# Designing a minibinder for a Lactobacillales HTH protein

A tyrosine stands out on one helix of the target, with an arginine, a methionine and a histidine close by. The target is an HTH cro/C1-type domain-containing protein from Lactobacillales, and the binder is a helical minibinder of 89 residues.

Target sequence, possibly a single domain: MRRVGGYGKVSGFRYMAHMTQKQMAKYLGVTVATYSSKERGINQFNDKEKLEMRTLFRNKIDKNLTIDEIFFDAGYAKIRKEEVAK

Starting binder: MSLEEFRRKYREYARLFSEYVERDERGEPVEDLLRRIRELEREIGPQAALRFRVRFFEAKYYGVDVKDKILEDPEVAERVLDEVRRRAQ

Predicted starting complex, target first:
């Protein structure tokens, strides 16, 4: 099965960070509608937004999170093998 | 809080958080769930709550069927509760 673009796991990171779409939109300085469309993969996050989201997620989830892990499917598998904390 | 009470609240947190994600994905109202979830997070501690959310994510998005050690192993639950107690103040 092939996924067509998009950020299917970004919502998962938002859930892990205990954030609503409204809170994410406020953090990035965009409307809720704009954030929602980007999270669903309809539009893309730009580089600045990706870096800001990584900062947020590092602070709330794991200080070592990378852009690959958040926005690209293959990145997270590397962390899973090294697994966090016990 | 006792170990038994901690495990009971952790189990309830897990159930409510799973429901919250499902409702949010369906576009359904979640405000009541979020309120209760945040109350439980304060009671079980942000570290235990985050531990669950990470495992939930791995199960949902990567198909990893890893037993939740807080629910399965009382010794693990006790170590987590001790850590929660140290950080609760």
């Amino acid at each position: 099965m092939r996924r067509v673009g998009g950020y299917g796991k970004v919502s998962g990171f938002r859930y892990m960070a205990h954030m609503t779409q409204k809170q994410m939109a406020k953090y990035l300085g965009v409307t809720v509608a704009t954030y929602s469309s980007k999270e669903r993969g309809i539009n893309q996050f730009n580089d600045k937004e990706k870096l800001e989201m990584r900062t947020l997620f590092r602070n709330k989830i794991d200080k070592n999170l990378t852009i690959d892990e958040i926005f690209f499917d293959a990145g997270y598998a590397k962390i899973r093998k090294e697994e966090v904390a016990k | 809080m006792s170990l038994e009470e901690f495990r009971r609240k952790y189990r309830e947190y897990a159930r409510l958080f799973s429901e919250y994600v499902e409702r949010d994905e369906r576009g359904e109202p979640v405000e009541d769930l979020l309120r209760r979830i945040r109350e439980l997070e304060r009671e079980i501690g942000p570290q235990a709550a985050l531990r669950f959310r990470v495992r939930f994510f791995e199960a949902k998005y990567y198909g990893v069927d890893v037993k939740d050690k807080i629910l399965e192993d009382p010794e693990v639950a006790e170590r987590v509760l001790d850590e929660v107690r140290r950080r609760a103040q």

Every structure here, like every gain, loss or tie, is computed rather than measured. Each candidate makes one change to the parent sequence, the best design so far, and that change carries forward only where stated. Target residues are labelled as such; all others are the binder's.

## 1. L50Q

L50, in helix 3, grazes target M16, K60 and I61. Is L50Q a predicted upgrade over the parent sequence?

Prediction: No, it is a downgrade. Glutamine finds no lasting contact, and R53 loses its hydrogen bond to the backbone of target M16. A polar group may suit this largely nonpolar patch poorly.

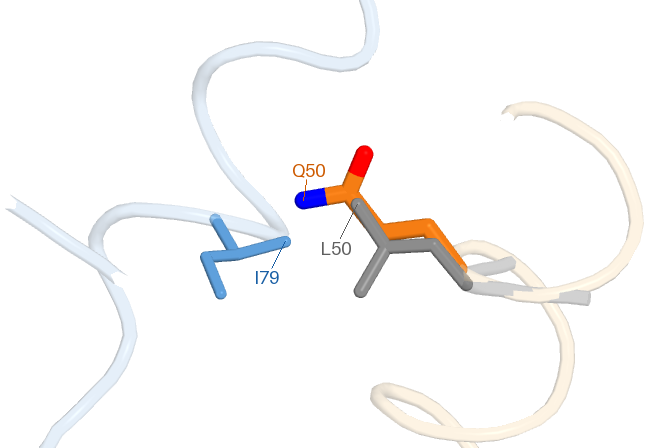
L50Q near target I79, with the old binder laid onto the new pose, the old side chain gray, the new one orange and target residues blue. Here and below, any dashes link polar atoms that lie close in one sampled model; the text follows the consensus of the predictions, so the two can differ.

## 2. V64I

V64, in a loop, just reaches target R80. Is modelled binding with V64I tighter, looser or the same?

Prediction: Tighter. Isoleucine rests against target R80, probably because its extra carbon extends its reach, although F57 loses contact with target K9. V64I joins the parent sequence.

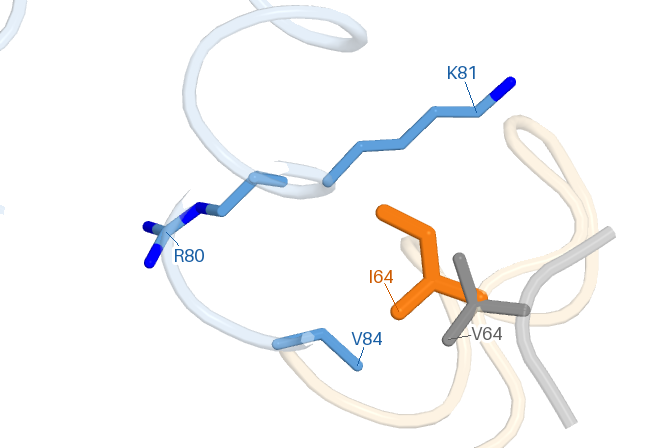
V64I with target R80, K81 and V84.

## 3. E58D

E58, in helix 3, lies against target Y76 and R80, making a hydrogen bond and a salt bridge respectively. Would E58D be expected to give a better binder?

Prediction: No, an equivalent one. The shorter aspartate only brushes target Y76. New contacts from Y13, F17 and L34 to target H18 may compensate.

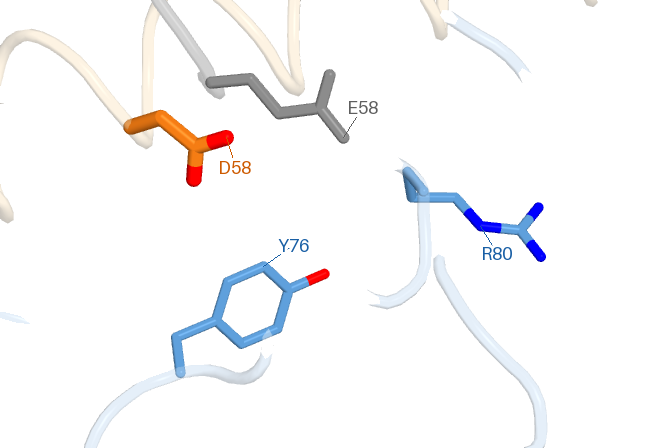
E58D with target Y76 and R80.

## 4. E25P

E25, in helix 1, lightly touches target Y15. How does E25P compare with the parent sequence in computed affinity?

Prediction: It falls far short. No reliable bound arrangement emerges. Proline lacks a backbone amide hydrogen and may distort the helix facing target Y15.

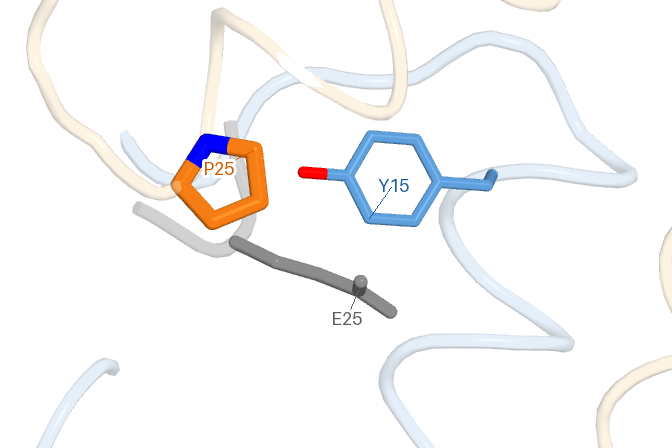
E25P with target Y15.

## 5. Y20V

Y20, in helix 1, leans on target Y15. Is Y20V a predicted upgrade?

Prediction: No, it is a large downgrade. The binder can no longer be placed with confidence. Valine is probably too short to replace the aromatic ring, and it also favors helices less.

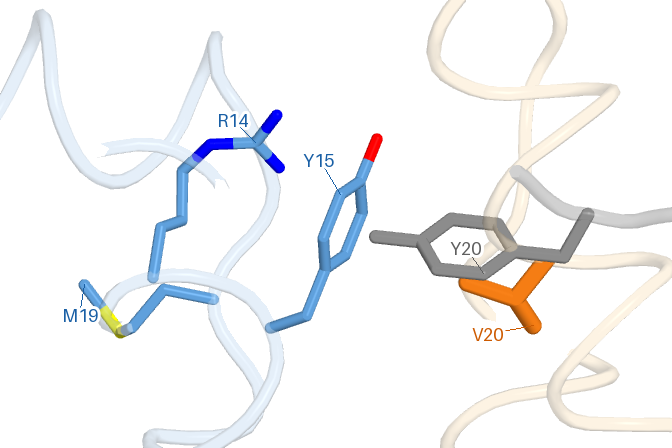
Y20V with target R14, Y15 and M19.

## 6. D24V

D24, in helix 1, forms a salt bridge with target R14 and both touches and hydrogen-bonds to target Y15. Is modelled binding with D24V tighter, looser or the same?

Prediction: Much looser. The binder's position becomes uncertain. Valine's side chain offers neither charge nor hydrogen bonding, which likely explains the loss.

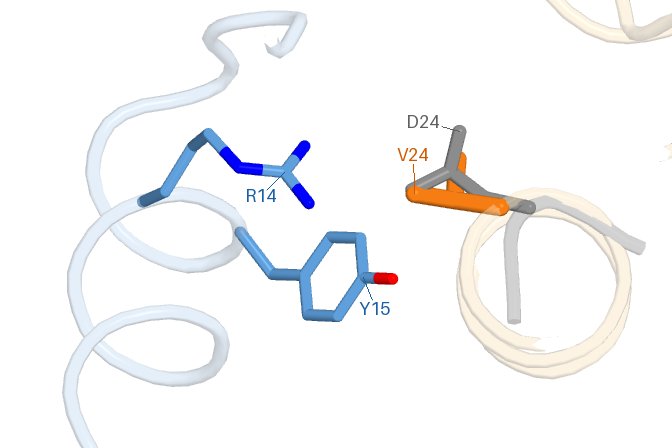
D24V laid onto the earlier design's pose, with target R14 and Y15.

## 7. V54I

V54, in helix 3, sits against target M16. Would V54I be expected to give a better binder?

Prediction: No, a comparable one. Isoleucine keeps the same nonpolar contact, and its extra carbon apparently adds little.

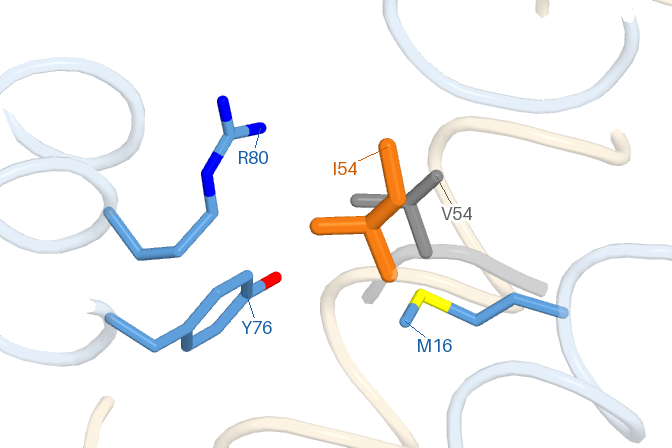
V54I with target M16, Y76 and R80.

## 8. Y61Q

Y61, in helix 3, covers target G12. How does Y61Q compare in computed affinity?

Prediction: It closely matches the parent sequence. The binder shifts, leaving glutamine skimming target G75. F57 trades target F13 for target Y15, while F17 leaves target Y15 and Y62 leaves target K9. The rearrangement may absorb the loss of the ring.

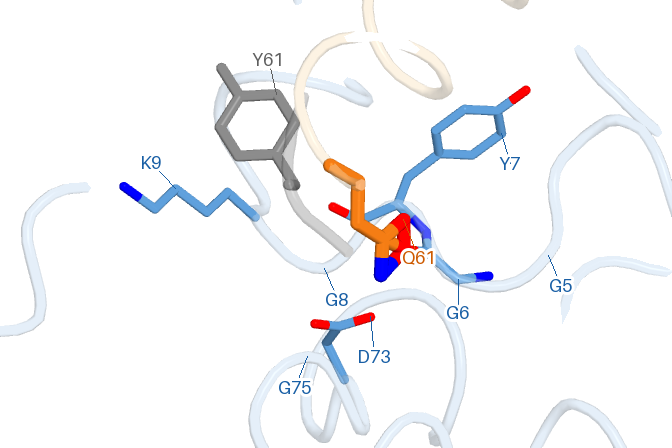
Y61Q with target G5 through K9, D73 and G75.

## 9. Y20W

The ring of Y20, in helix 1, contacts target Y15. Is Y20W a predicted upgrade?

Prediction: Yes, it is an upgrade. Tryptophan spans target Y15, H18 and M19, and R53 also meets target H18. Together with the valine result, this suggests that the position rewards a broad aromatic surface. Y20W joins V64I in the parent sequence.

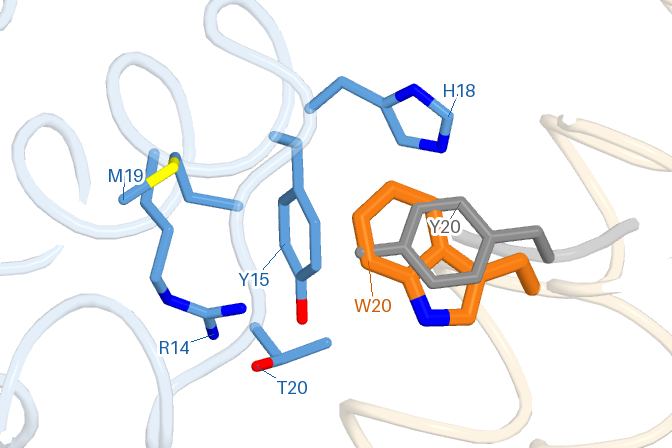
Y20W with target R14, Y15, H18, M19 and T20.

## 10. R38L

R38, in helix 2, makes glancing contact with target H18. Is modelled binding with R38L tighter, looser or the same?

Prediction: Looser. L38 and L34 settle against target H18, and E58 gains a hydrogen bond to target Y76. However, V54 leaves target M16, and D24 approaches the similarly charged target E39. These costs may outweigh the added contacts.

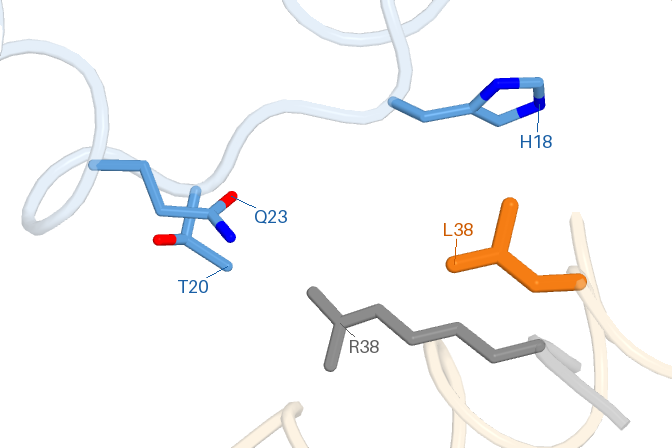
R38L with target H18, T20 and Q23.

## 11. F57I

F57, in helix 3, nestles among target G12, F13, M16 and Y76. Would F57I be expected to give a better binder?

Prediction: Yes, a better one. The binder shifts, and isoleucine meets target G12, Y15 and M16. L50 now reaches target I61, Y61 reaches target Y15, and E58 hydrogen-bonds to target Y76. The smaller side chain may let the helix seat more closely. F57I is carried forward.

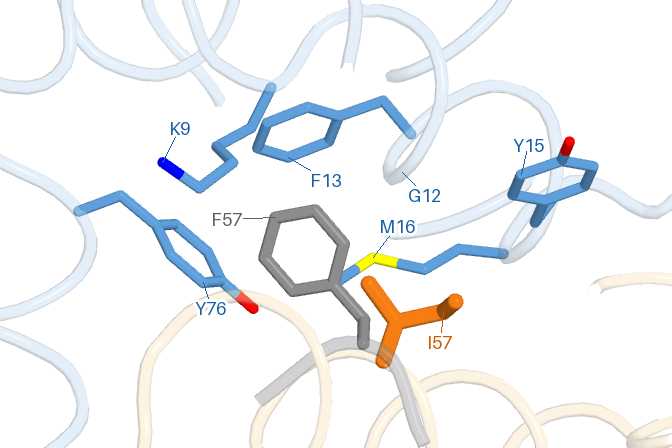
F57I with target K9, G12, F13, Y15, M16 and Y76.

## 12. E58D

In the current parent sequence, E58 lies against target Y76 and R80, with its hydrogen bond and salt bridge in place. How does E58D now compare in computed affinity?

Prediction: It is a close match. This time aspartate keeps both polar interactions, giving up only the packing against target Y76. Side-chain length seems to matter little here.

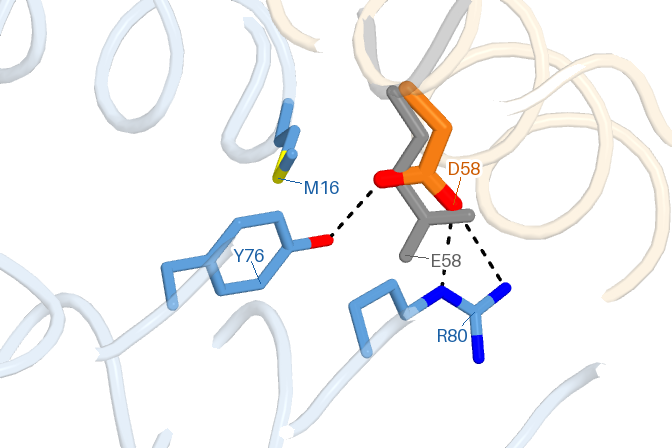
E58D with target M16, Y76 and R80.

## 13. E41H

E41, in helix 2, hydrogen-bonds to target H18. Is E41H a predicted upgrade?

Prediction: No, it is a sideways move. Histidine has no consistent partner on the target, and E25 loses contact with target Y15. The original hydrogen bond may be worth little in competition with water.

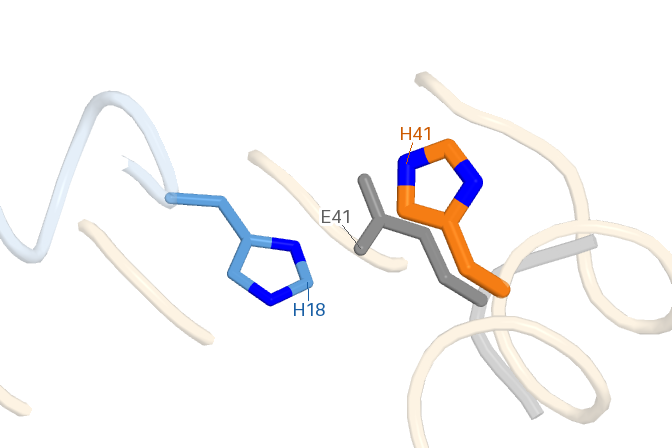
E41H with target H18.

## 14. R53M

R53, in helix 3, lies along target M16 and H18 and hydrogen-bonds to that methionine's backbone. Is modelled binding with R53M tighter, looser or the same?

Prediction: Much looser. M53 still touches target M16, but its side chain cannot donate the hydrogen bond. The binder shifts: L34 gains target H18, while E25, I37 and L50 lose target Y15, H18 and I61 respectively. Arginine probably helps hold the whole interface in register.

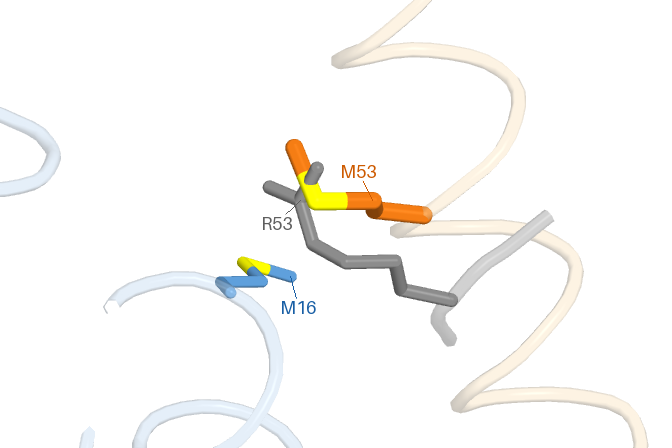
R53M with target M16, the old binder laid onto the new pose.

## 15. R38E

R38, in helix 2, only skims target H18 and Q23. Would R38E be expected to give a better binder?

Prediction: No, an equivalent one. Glutamate makes no persistent target contact. Since charge reversal is tolerated, leucine's earlier cost probably arises from rearranged packing more than from losing the positive charge.

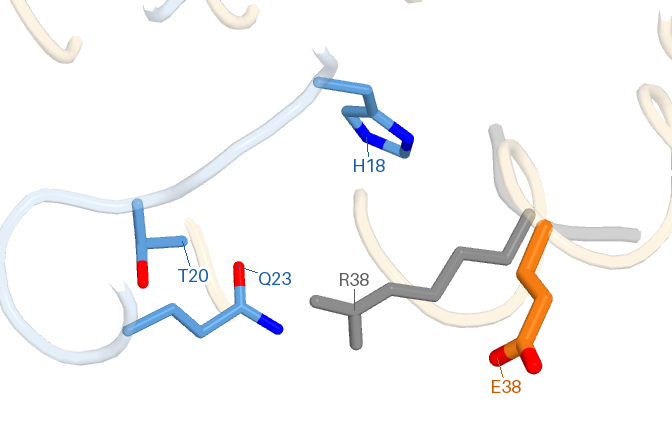
R38E with target H18, T20 and Q23.

## 16. E58Q

E58 hydrogen-bonds to target Y76 and pairs its charge with target R80. How does E58Q compare in computed affinity?

Prediction: It stays level with the parent sequence. Glutamine loses the salt bridge and hydrogen-bonds to the backbone of target Y76. Y62 leaves target A77, and I64 leaves target R80 and K81. The salt bridge appears dispensable, though the contacts do not explain why these losses cost so little.

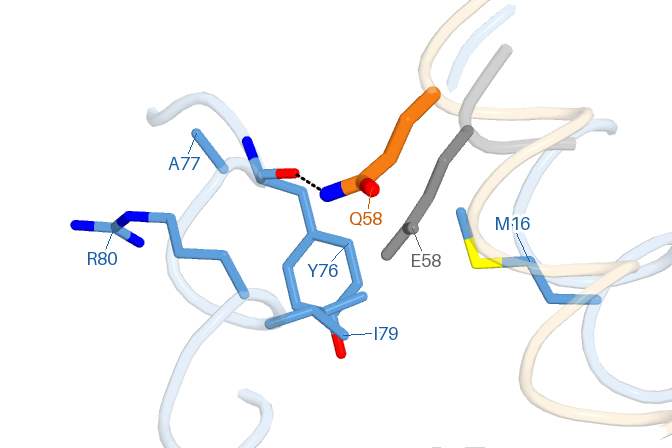
E58Q with target M16, Y76, A77, I79 and R80.

## 17. L34M

L34, in helix 2, brushes target H18 and T20. Is L34M a predicted upgrade?

Prediction: No, it is a sideways move. The longer methionine rests on target T20, but this peripheral contact apparently contributes little.

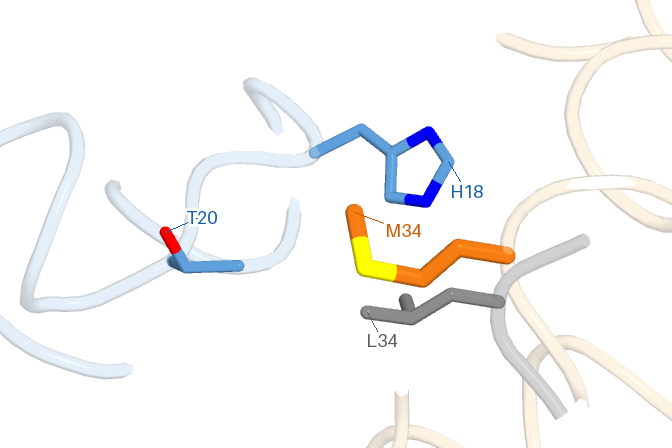
L34M with target H18 and T20.

## The resulting design

The best design carries Y20W+F57I+V64I. It is predicted to bind far better than the start, with a confidently modelled interface.

Final sequence: MSLEEFRRKYREYARLFSEWVERDERGEPVEDLLRRIRELEREIGPQAALRFRVRFIEAKYYGIDVKDKILEDPEVAERVLDEVRRRAQ

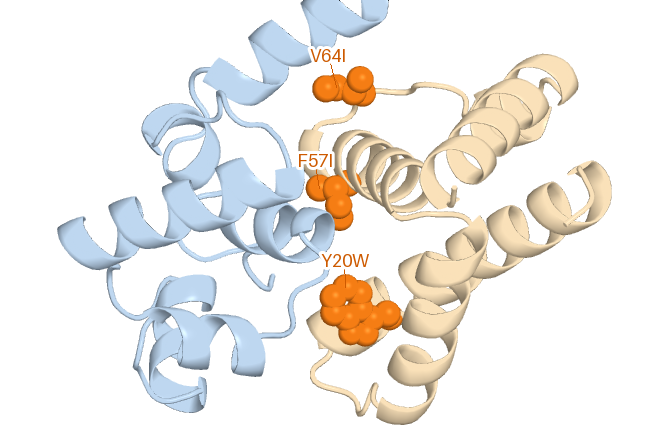
The whole final complex, with the target pale blue, the binder pale orange and the side chains of Y20W+F57I+V64I as orange spheres.

## What this target wants from a binder

The predictions favor a binder built around the target helix bearing Y15. In binder helix 1, they call for a large aromatic at position 20, with tryptophan covering target Y15, H18 and M19, and for aspartate at 24 to engage target R14 and Y15.

In helix 3, they favor arginine at 53, bonded to the backbone of target M16, surrounded by aliphatic side chains: leucine at 50, valine or isoleucine at 54, and isoleucine over phenylalanine at 57. Isoleucine at loop position 64 extends the interface to target R80 and K81.

Positions 34, 41, 58 and 61 tolerate the changes tried, so a visible contact is not always an important one. The predictions argue against proline at 25, valine at 20 or 24, methionine at 53, glutamine at 50 and leucine at 38, where a charged side chain of either sign fares better.